Side-chain replacements in a minibinder against an amino acid kinase

The target was an amino acid kinase from Gammaproteobacteria, and the sequence used may represent a single domain of the protein. The starting design was a helical minibinder of 64 residues.

Target sequence: MLVIKLGGSLYHSNYLAAWMSNLAAVQLTKIVLVPGGGPFADQVRTAEHTYPLQDTHSHAMALMAMQQFAWLLASLSDIFQPVSAIDAIHNYQGRHIIWLPYDTIMQQCDYPQNWQTTSDSLACWLAQKLDAEKLVLIKSQAVQQHEFDLRQHSGLLDDYFPQASTNYRGQISLYHASQSELVCEQISDE

Starting binder sequence: MTDEEFEEKLKEIFVAAAKAQGLDPEKAWLEYTQQAEEIIEFLEENGLDELVEEYKEYRISANW

Modelled complex:
């Protein structure tokens, strides 16, 4: 089982459709997509400029933004099934899942409910809960090294990710948004 | 300011500093941009402390 996070900034890129198409073609391994927040999470930041929001409420709104992006991804591919609960992910007979994080995170995750915990750390939480073999993080920023390193990648990850990664025993890797063919080739060789 | 606008602003500042030190600015930019501590230290060392909080906001937005 692989957890693959599609960063929210991919919304503005030309790569998003290629990711959905190439991942849909992978059939040997169960793939769980974690959506970023995209422009939907940007609107939560904008709302904080107008209204005094508690951090825990802004975090809940950002989780809902991830679910909005999840349904956008589901509209690009009929193969990917939106699923929320951990047990439902395990019991799903298909190979292609998009995670709906809100209910599961609000009920089960003890990470800080603030802006230091983003979809990167939540993807790591999910990968740990699923006992996934690999966590793959897709970034719109340049990536020089694919193998995760706490110091080398600190600018590409949220502030909580170092602590989140301590509990995950699988492999963590980072790739640029343009590398969908490379990532899908590596997944298929397993 | 959008994430792209901030990144361009940050890159322009960093490239100017790298050229003044005789470094290859493109190679140095790629090497530095992946380490948050290096970017924060760079901003502080160059008297740009007001941009440190903007960089932290950028990281939040870019990583969601």
């Amino acid at each position: 089982m692989l957890v693959i996070k599609l960063g929210g900034s991919l919304y503005h890129s030309n790569y998003l459709a290629a990711w959905m198409s190439n991942l849909a073609a992978v059939q040997l391994t169960k793939i769980v997509l974690v959506p970023g927040g995209g422009p939907f999470a940007d609107q939560v930041r904008t709302a904080e400029h107008t209204y005094p929001l508690q951090d825990t409420h802004s975090h809940a709104m950002a989780l809902m933004a991830m679910q909005q992006f999840a349904w956008l991804l589901a509209s690009l591919s009929d193969i990917f099934q939106p699923v929320s609960a951990i047990d439902a992910i395990h019991n799903y007979q298909g190979r292609h899942i998009i995670w709906l994080p809100y209910d599961t995170i609000m009920q089960q995750c003890d990470y800080p409910q603030n802006w230091q915990t983003t979809s990167d750390s939540l993807a790591c939480w999910l990968a740990q809960k699923l006992d996934a073999e690999k966590l793959v993080l897709i970034k719109s920023q340049a990536v020089q090294q694919h193998e995760f390193d706490l110091r080398q990648h600190s600018g590409l990850l949220d502030d909580y990710f170092p602590q989140a990664s301590t509990n995950y025993r699988g492999q963590i890797s980072l790739y640029h948004a343009s590398q969908s063919e490379l990532v899908c080739e590596q997944i298929s060789d397993e | 300011m959008t994430d792209e606008e901030f990144e361009e602003k940050l890159k322009e500042i960093f490239v100017a500093a790298a050229k003044a030190q005789g470094l290859d600015p493109e190679k140095a930019w790629l090497e530095y941009t992946q380490q948050a501590e290096e970017i924060i230290e760079f901003l502080e060392e160059n008297g740009l402390d007001e941009l440190v909080e903007e960089y932290k906001e950028y990281r939040i937005s870019a990583n969601w």

The site on the target combined a pocket, lined by Ala41, Ala62, Met66, Trp115, Thr118, Ser119 and Leu122, with a largely polar surface formed by residues 141–144 and 151–159. Target Lys5, Arg45 and Lys139 added positive charges. All structures and outcomes described here were computed predictions, and none was measured in a laboratory. Each candidate was made from, and compared with, the best design so far, and every replacement refers to the binder.

1. Applied to the starting binder, Gln34Lys, Gln35Asn, Tyr58His and Arg59Phe were predicted to be detrimental to binding. The candidate could not be placed reliably on the target. Binder Gln34 had hydrogen-bonded to the backbone of target Ala142 and Gln144, while binder Arg59 had bonded to the backbone of target Ser154 and Leu157 and formed a salt bridge with Asp159. Phenylalanine can reproduce none of these arginine interactions, a plausible but unisolated cause of the decline.

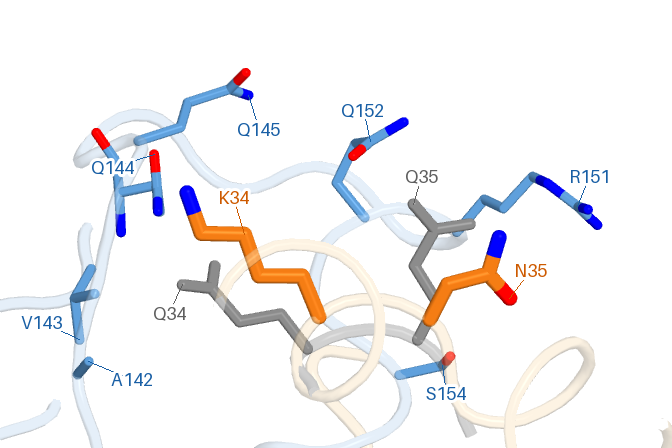
Gln34Lys and Gln35Asn laid onto the earlier design's pose near target Ala142, Gln144 and Gln152, with old side chains gray, new ones orange and target residues blue. Here and below, any dashes link polar atoms that lie close in one sampled model; the text counts only contacts that most of the models share.

2. For Thr33Leu, predicted binding was steady. The threonine, in the binder's second helix, had only grazed target Gly155, and the leucine made similarly slight contact with target Ala142. One marginal contact replaced another, and the starting design was kept.

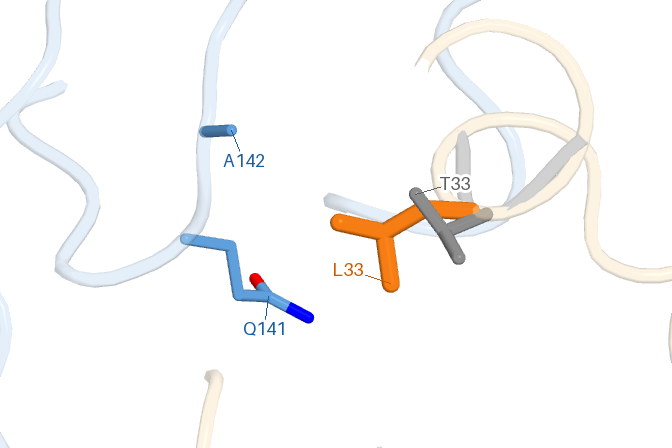
Thr33Leu beside target Gln141 and Ala142.

3. Applied to the best design so far, Gln34Leu, Ala36Val, Tyr58Leu and Ile60Met disfavored binding in the prediction. No dependable complex emerged. Leucine at binder position 34 lacked the amide that had bonded to the target backbone, and a branched valine may have crowded the place where binder Ala36 lay against target Ser154. Their separate effects could not be distinguished.

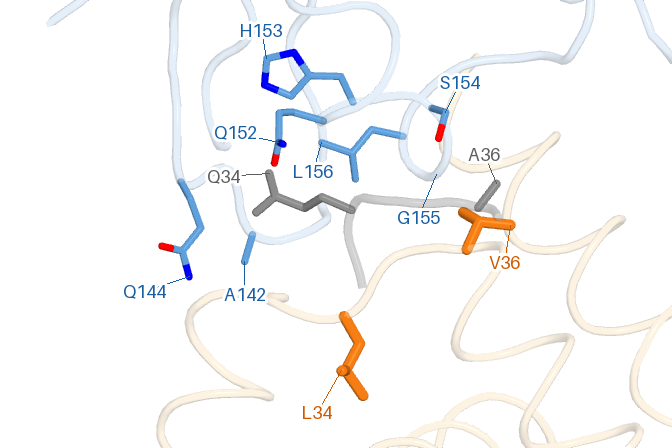
Gln34Leu and Ala36Val laid onto the earlier design's pose near target Ala142, Gln144 and Ser154.

4. With Glu57Asp installed, the candidate was predicted to be an equivalent binder. The shorter acid in the binder's fourth helix kept the salt bridge to target Arg45, although a hydrogen bond from the backbone of binder Asn63 to target Thr118 disappeared. Either acid apparently suited this arginine, and the replacement was not carried forward.

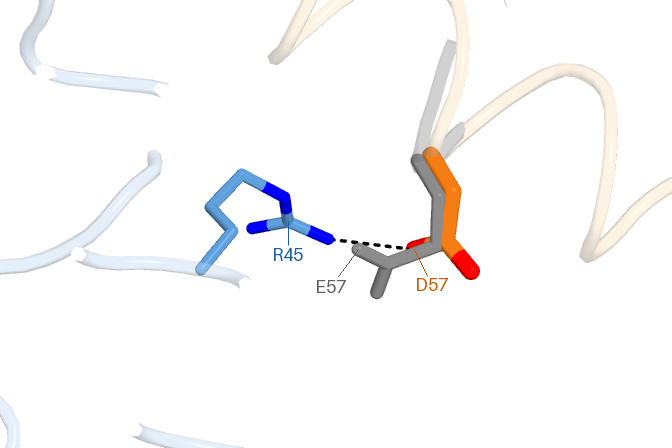
Glu57Asp beside target Arg45.

5. With Glu31Ile, Glu37Ser, Tyr58Phe and Ala62Leu, predicted binding weakened. The candidate's position on the target became uncertain. Binder Glu37 had hydrogen-bonded to target Ser154, whereas the other replaced residues had made only glancing contacts. Leucine may have been too bulky beside the binder's terminal residues, but the contacts offered no clear explanation.

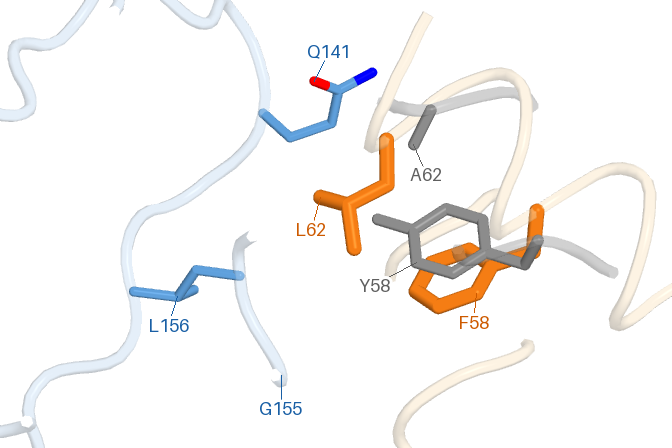
Ala62Leu and Tyr58Phe near target Gln141, Gly155 and Leu156.

6. Applied together, Thr33Leu, Gln34Asn, Gln35Ile and Asn63Thr were predicted to be beneficial for binding. Binder Leu33 packed against target Ala142, and binder Asn34 preserved the amide bonds to the backbone of target Ala142 and Gln144. In the adjoining binder loop, Ile35 exchanged a hydrogen bond to target Gln152 for packing against Arg151 and Gln152. Binder Thr63 gave up the asparagine's bonds to target Lys139 and Leu157, but its hydroxyl bonded to target Thr118, and it packed against Thr118, Leu157 and Asp158. Elsewhere, binder Leu30 came to rest on target Gln144, and binder Ser61 lost its bond to target Asp42. Closer packing may have outweighed the lost bonds, although no single replacement could be credited. This candidate became the best design so far.

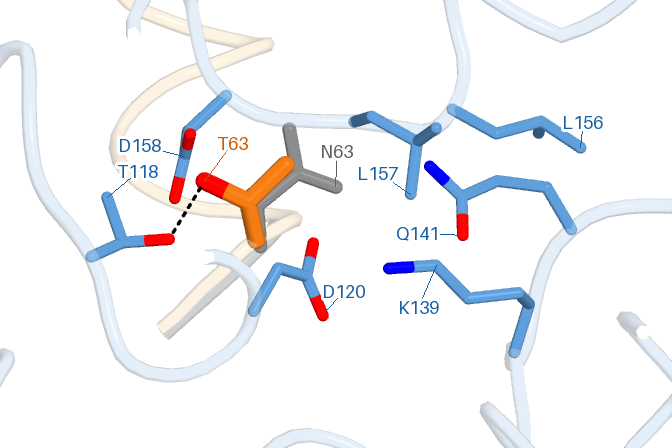
Asn63Thr among target Thr118, Lys139, Leu157 and Asp158.

7. For Lys27Glu, Leu30Ile, Thr63Phe and Trp64Phe, predicted binding was much lower. The model settled on no reliable arrangement. The binder's terminal Trp64 had occupied the pocket, against target Ala62, Met66, Trp115, Thr118, Ser119 and Leu122. Phenylalanine would fill less of that space, while at binder position 63 it would add bulk and remove a hydroxyl. Either change could have dislodged the terminus.

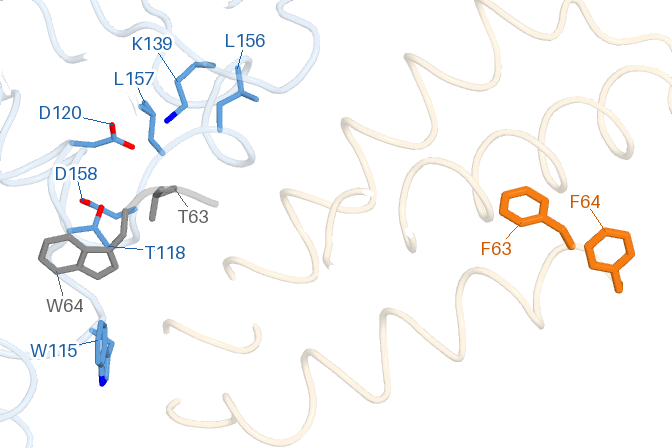
Trp64Phe and Thr63Phe laid onto the earlier design's pose near target Trp115, Thr118 and Leu157.

8. Applied to the best design so far, Glu37Val, Glu38Ala, Arg59Glu and Trp64Arg strongly disfavored predicted binding. No credible complex was obtained. Binder Glu38 had formed a salt bridge with target Arg151, which alanine could not sustain. In the earlier pose, binder Glu59 would also face the like charge of target Asp159, and binder Arg64 would carry a charge into a largely nonpolar pocket. Any of these could have contributed.

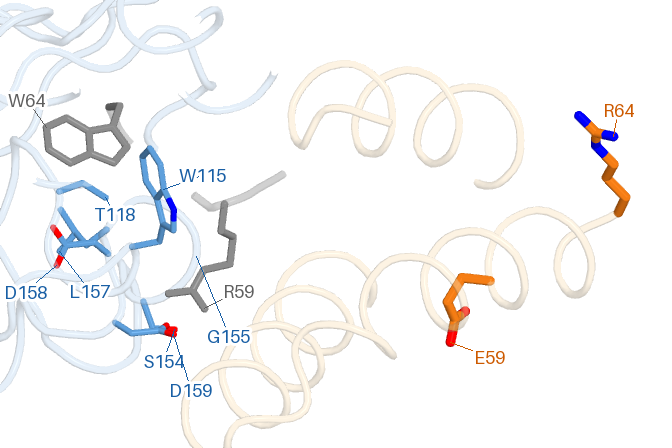
Trp64Arg and Arg59Glu laid onto the earlier design's pose near target Trp115, Thr118 and Asp159.

9. With Ala36Met, Glu38Ala, Arg59Asn and Thr63Lys installed, the candidate was expected to be a far inferior binder. Its placement was unresolved, even though binder Trp64 remained. The replacements removed the charges that had paired with target Arg151 and Asp159, and put long side chains where compact ones had met target Ser154 and Thr118. The tryptophan alone was apparently insufficient to hold the interface.

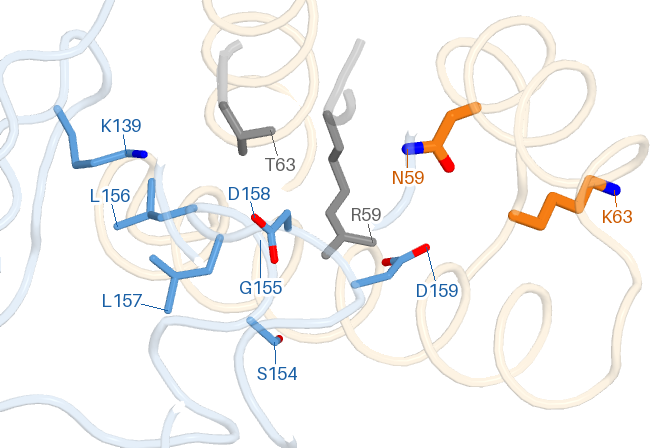
Thr63Lys and Arg59Asn laid onto the earlier design's pose near target Lys139, Asp158 and Asp159.

10. With Val15Met, predicted binding improved. Neither side chain at this position in the binder's first helix made persistent contact with the target, so the contacts did not explain the gain. An effect on the binder's own packing was possible. Met15 was carried forward.

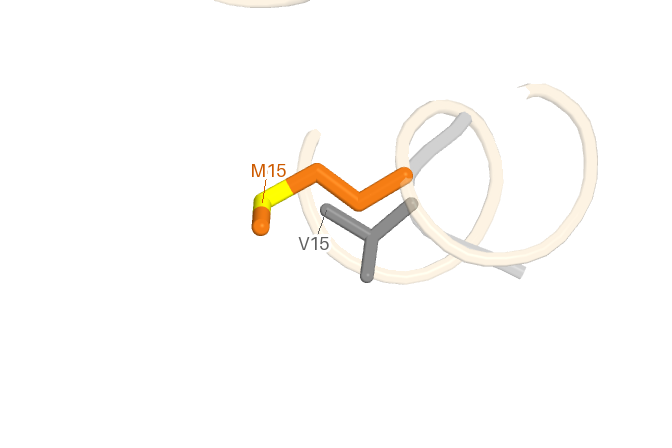
Val15Met, with no target residue close enough to be drawn.

11. Applied to this binder, Leu30Ile, Ile35Asn, Glu44Ile and Thr63Leu were predicted to be highly detrimental to binding. Binder Ile30 packed against target Ala142 as well as Gln144, but binder Asn35 only brushed the surface on which isoleucine had rested. Binder Leu63 packed against target Leu156 and Leu157 and lost the threonine's hydrogen bonds to Thr118 and Ser119. The salt bridge between binder Glu38 and target Arg151 also vanished, as did the packing of binder Leu33 on target Gln144. Position 44 remained away from the target. The pattern suggested that nonpolar contact could not make up for the lost polar anchoring and loop packing.

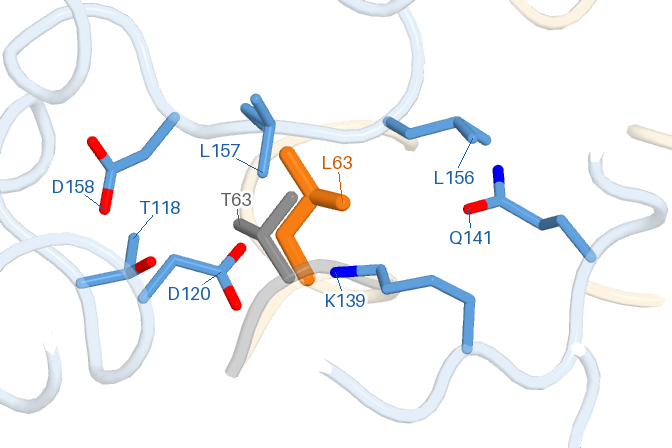
Thr63Leu among target Thr118, Leu156 and Leu157.

12. For Asn34Glu, Tyr58Phe, Thr63Phe and Trp64Phe, computed binding was far lower. The candidate had no well-defined position on the target. Glutamate lacked the side-chain hydrogen-bond donor of binder Asn34, and phenylalanine lacked the hydroxyl through which binder Tyr58 by then bonded to target Gln141. The terminal phenylalanines were shared with candidate 7, which made them suspect without separating their effects.

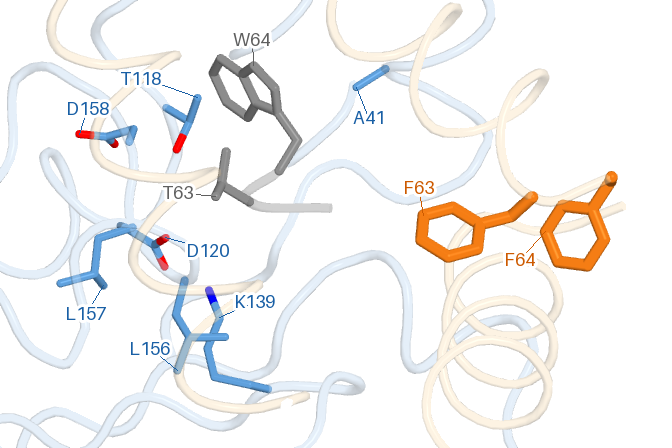
Trp64Phe and Thr63Phe laid onto the earlier design's pose near target Ala41, Thr118 and Leu157.

13. Applied to the best design so far, Leu33Pro, Arg59Ala, Thr63Ala and Trp64Gln greatly disfavored binding in the model. The complex could not be predicted with confidence. The candidate lacked the arginine that had paired with target Asp159, the hydroxyl that had bonded to target Thr118 and the ring that had filled the pocket. Proline may also have distorted the binder's second helix.

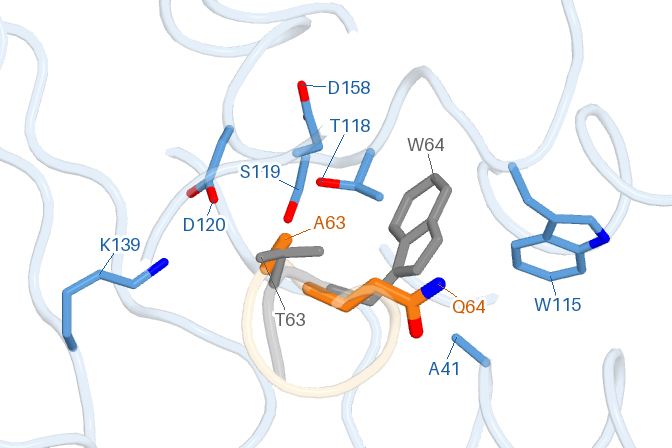
Trp64Gln and Thr63Ala laid onto the earlier design's pose near target Trp115, Thr118 and Ser119.

14. With Ala20Glu, Tyr32Ala, Ile39Met and Glu57Asp installed, the candidate was predicted to be a far superior binder. Binder positions 20, 32 and 39 made no lasting target contact before or after, and binder Asp57 retained the salt bridge to target Arg45. New packing appeared between binder Leu30 and target Ala142, binder Asn34 and target Gln144, and binder Trp64 and target His59, while binder Leu33 left target Gln144. Because Glu57Asp alone had been neutral in candidate 4, the gain may have come from an indirect adjustment of the binder's helices, which the contacts could not establish. All four replacements were carried forward.

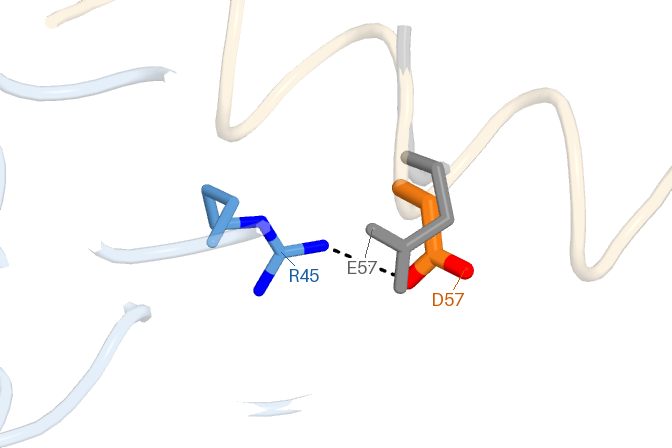
Glu57Asp next to target Arg45.

15. With Leu33Glu, Glu37Arg, Arg59Ile and Ile60Val, predicted binding weakened sharply. No trustworthy pose was found. Binder Glu37 had by then formed a salt bridge with target Arg151, so reversing its charge probably introduced repulsion. Isoleucine could not replace the polar bonds of binder Arg59, and valine offered less surface where binder Ile60 had packed against target Arg45 and Trp115. Binder Leu33, which had rested on target Gln141, also became charged.

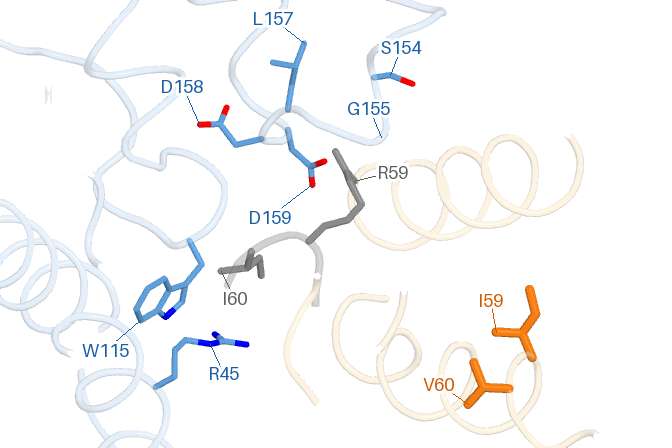
Arg59Ile and Ile60Val laid onto the earlier design's pose near target Arg45, Trp115 and Asp159.

16. Applied alone, Thr63Tyr was predicted to be severely detrimental to binding. This single replacement left the binder without a reliable placement. Threonine had fitted among target Thr118, Leu157 and Asp158, with its backbone bonded to target Lys5, Thr118 and Ser119. Tyrosine also has a hydroxyl, but carries it at the end of a large ring that probably did not fit. This reading agreed with the poor predictions for candidates bearing phenylalanine, lysine or leucine here.

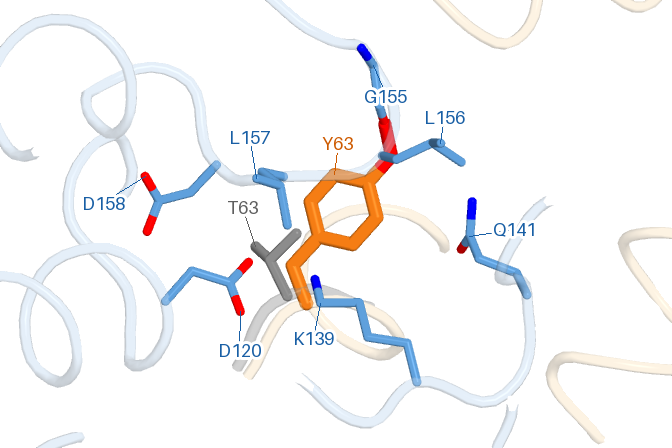
Thr63Tyr near target Lys139, Leu157 and Asp158.

17. For Glu4Ser, Leu30Ser, Glu31Arg and Asp57Glu, expected binding was much lower. The binder's location on the target was again uncertain. Binder Glu4 and Glu31 had been peripheral, and glutamate at position 57 had paired with target Arg45 in earlier designs. Loss of the packing of binder Leu30 against target Ala142 and Gln144 was therefore a plausible, though unproven, cause.

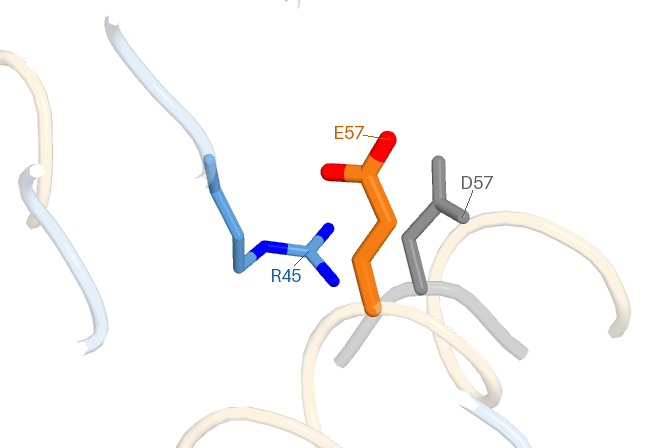
Asp57Glu beside target Arg45.

18. Applied to the best design so far, Ala32Tyr, Leu33Pro, Ile35Asp and Asp57Glu strongly disfavored predicted binding. No convincing complex resulted. Tyr32 and Glu57 restored residues that earlier binders had accommodated. Proline, however, may have disturbed the helix just before binder Asn34, and aspartate put a charge where binder Ile35 had packed against target Gln152.

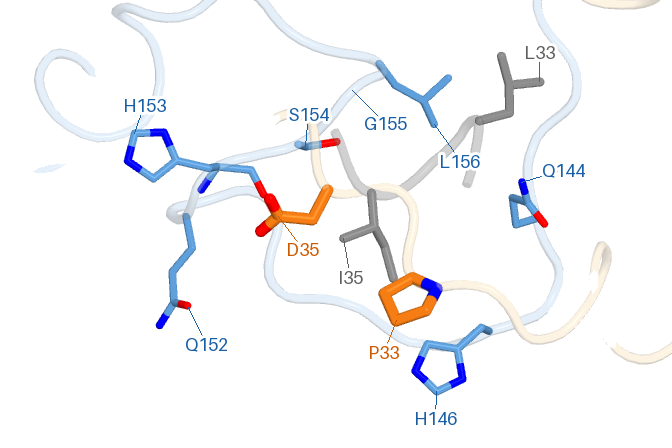
Ile35Asp and Leu33Pro near target Gln144, Gln152 and Ser154.

Candidate 14 was the best design overall, with a confidently modelled interface and far better predicted binding than the starting design. It carried Val15Met, Ala20Glu, Tyr32Ala, Thr33Leu, Gln34Asn, Gln35Ile, Ile39Met, Glu57Asp and Asn63Thr.

Final binder sequence: MTDEEFEEKLKEIFMAAAKEQGLDPEKAWLEALNIAEEMIEFLEENGLDELVEEYKDYRISATW

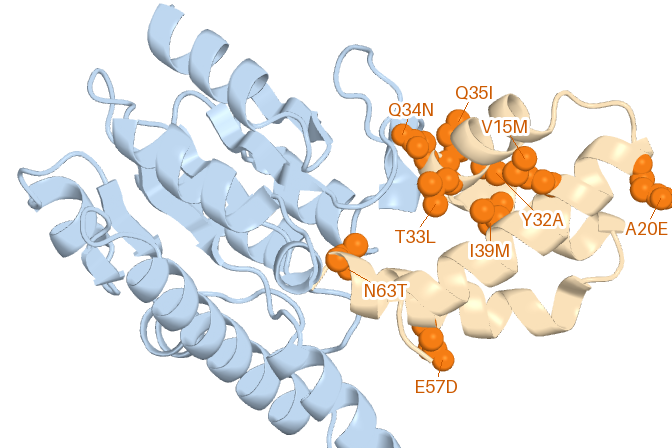
The whole final complex, with the target pale blue, the binder pale orange and the side chains that differ from the start as orange spheres.

The predictions favored a binder anchored by its C-terminal end, with tryptophan at position 64 in the pocket and a small polar residue at 63, threonine in the best design, against target Thr118. Nearby, they favored arginine at 59 for target Asp159 and the adjacent backbone, isoleucine at 60 against target Arg45 and Trp115, tyrosine at 58 for target Gln141, and either acid at 57 for target Arg45. In the second contact region, they favored an amide at binder position 34 for the backbone of target Ala142 and Gln144, nonpolar side chains at 30, 33 and 35, alanine at 36, and an acid at 37 or 38 facing target Arg151. Binder positions away from the target also influenced the predictions, as Met15 showed.

The clearest feature to avoid was a bulky ring at binder position 63. The predictions also disfavored candidates that replaced binder Trp64 or Arg59, put proline at 33, or set like charges against target Arg151 or Asp159, although these changes were only tested in combination with others. One such pairing, binder Asp3 near target Asp42, remained in the final model, and its effect was not tested.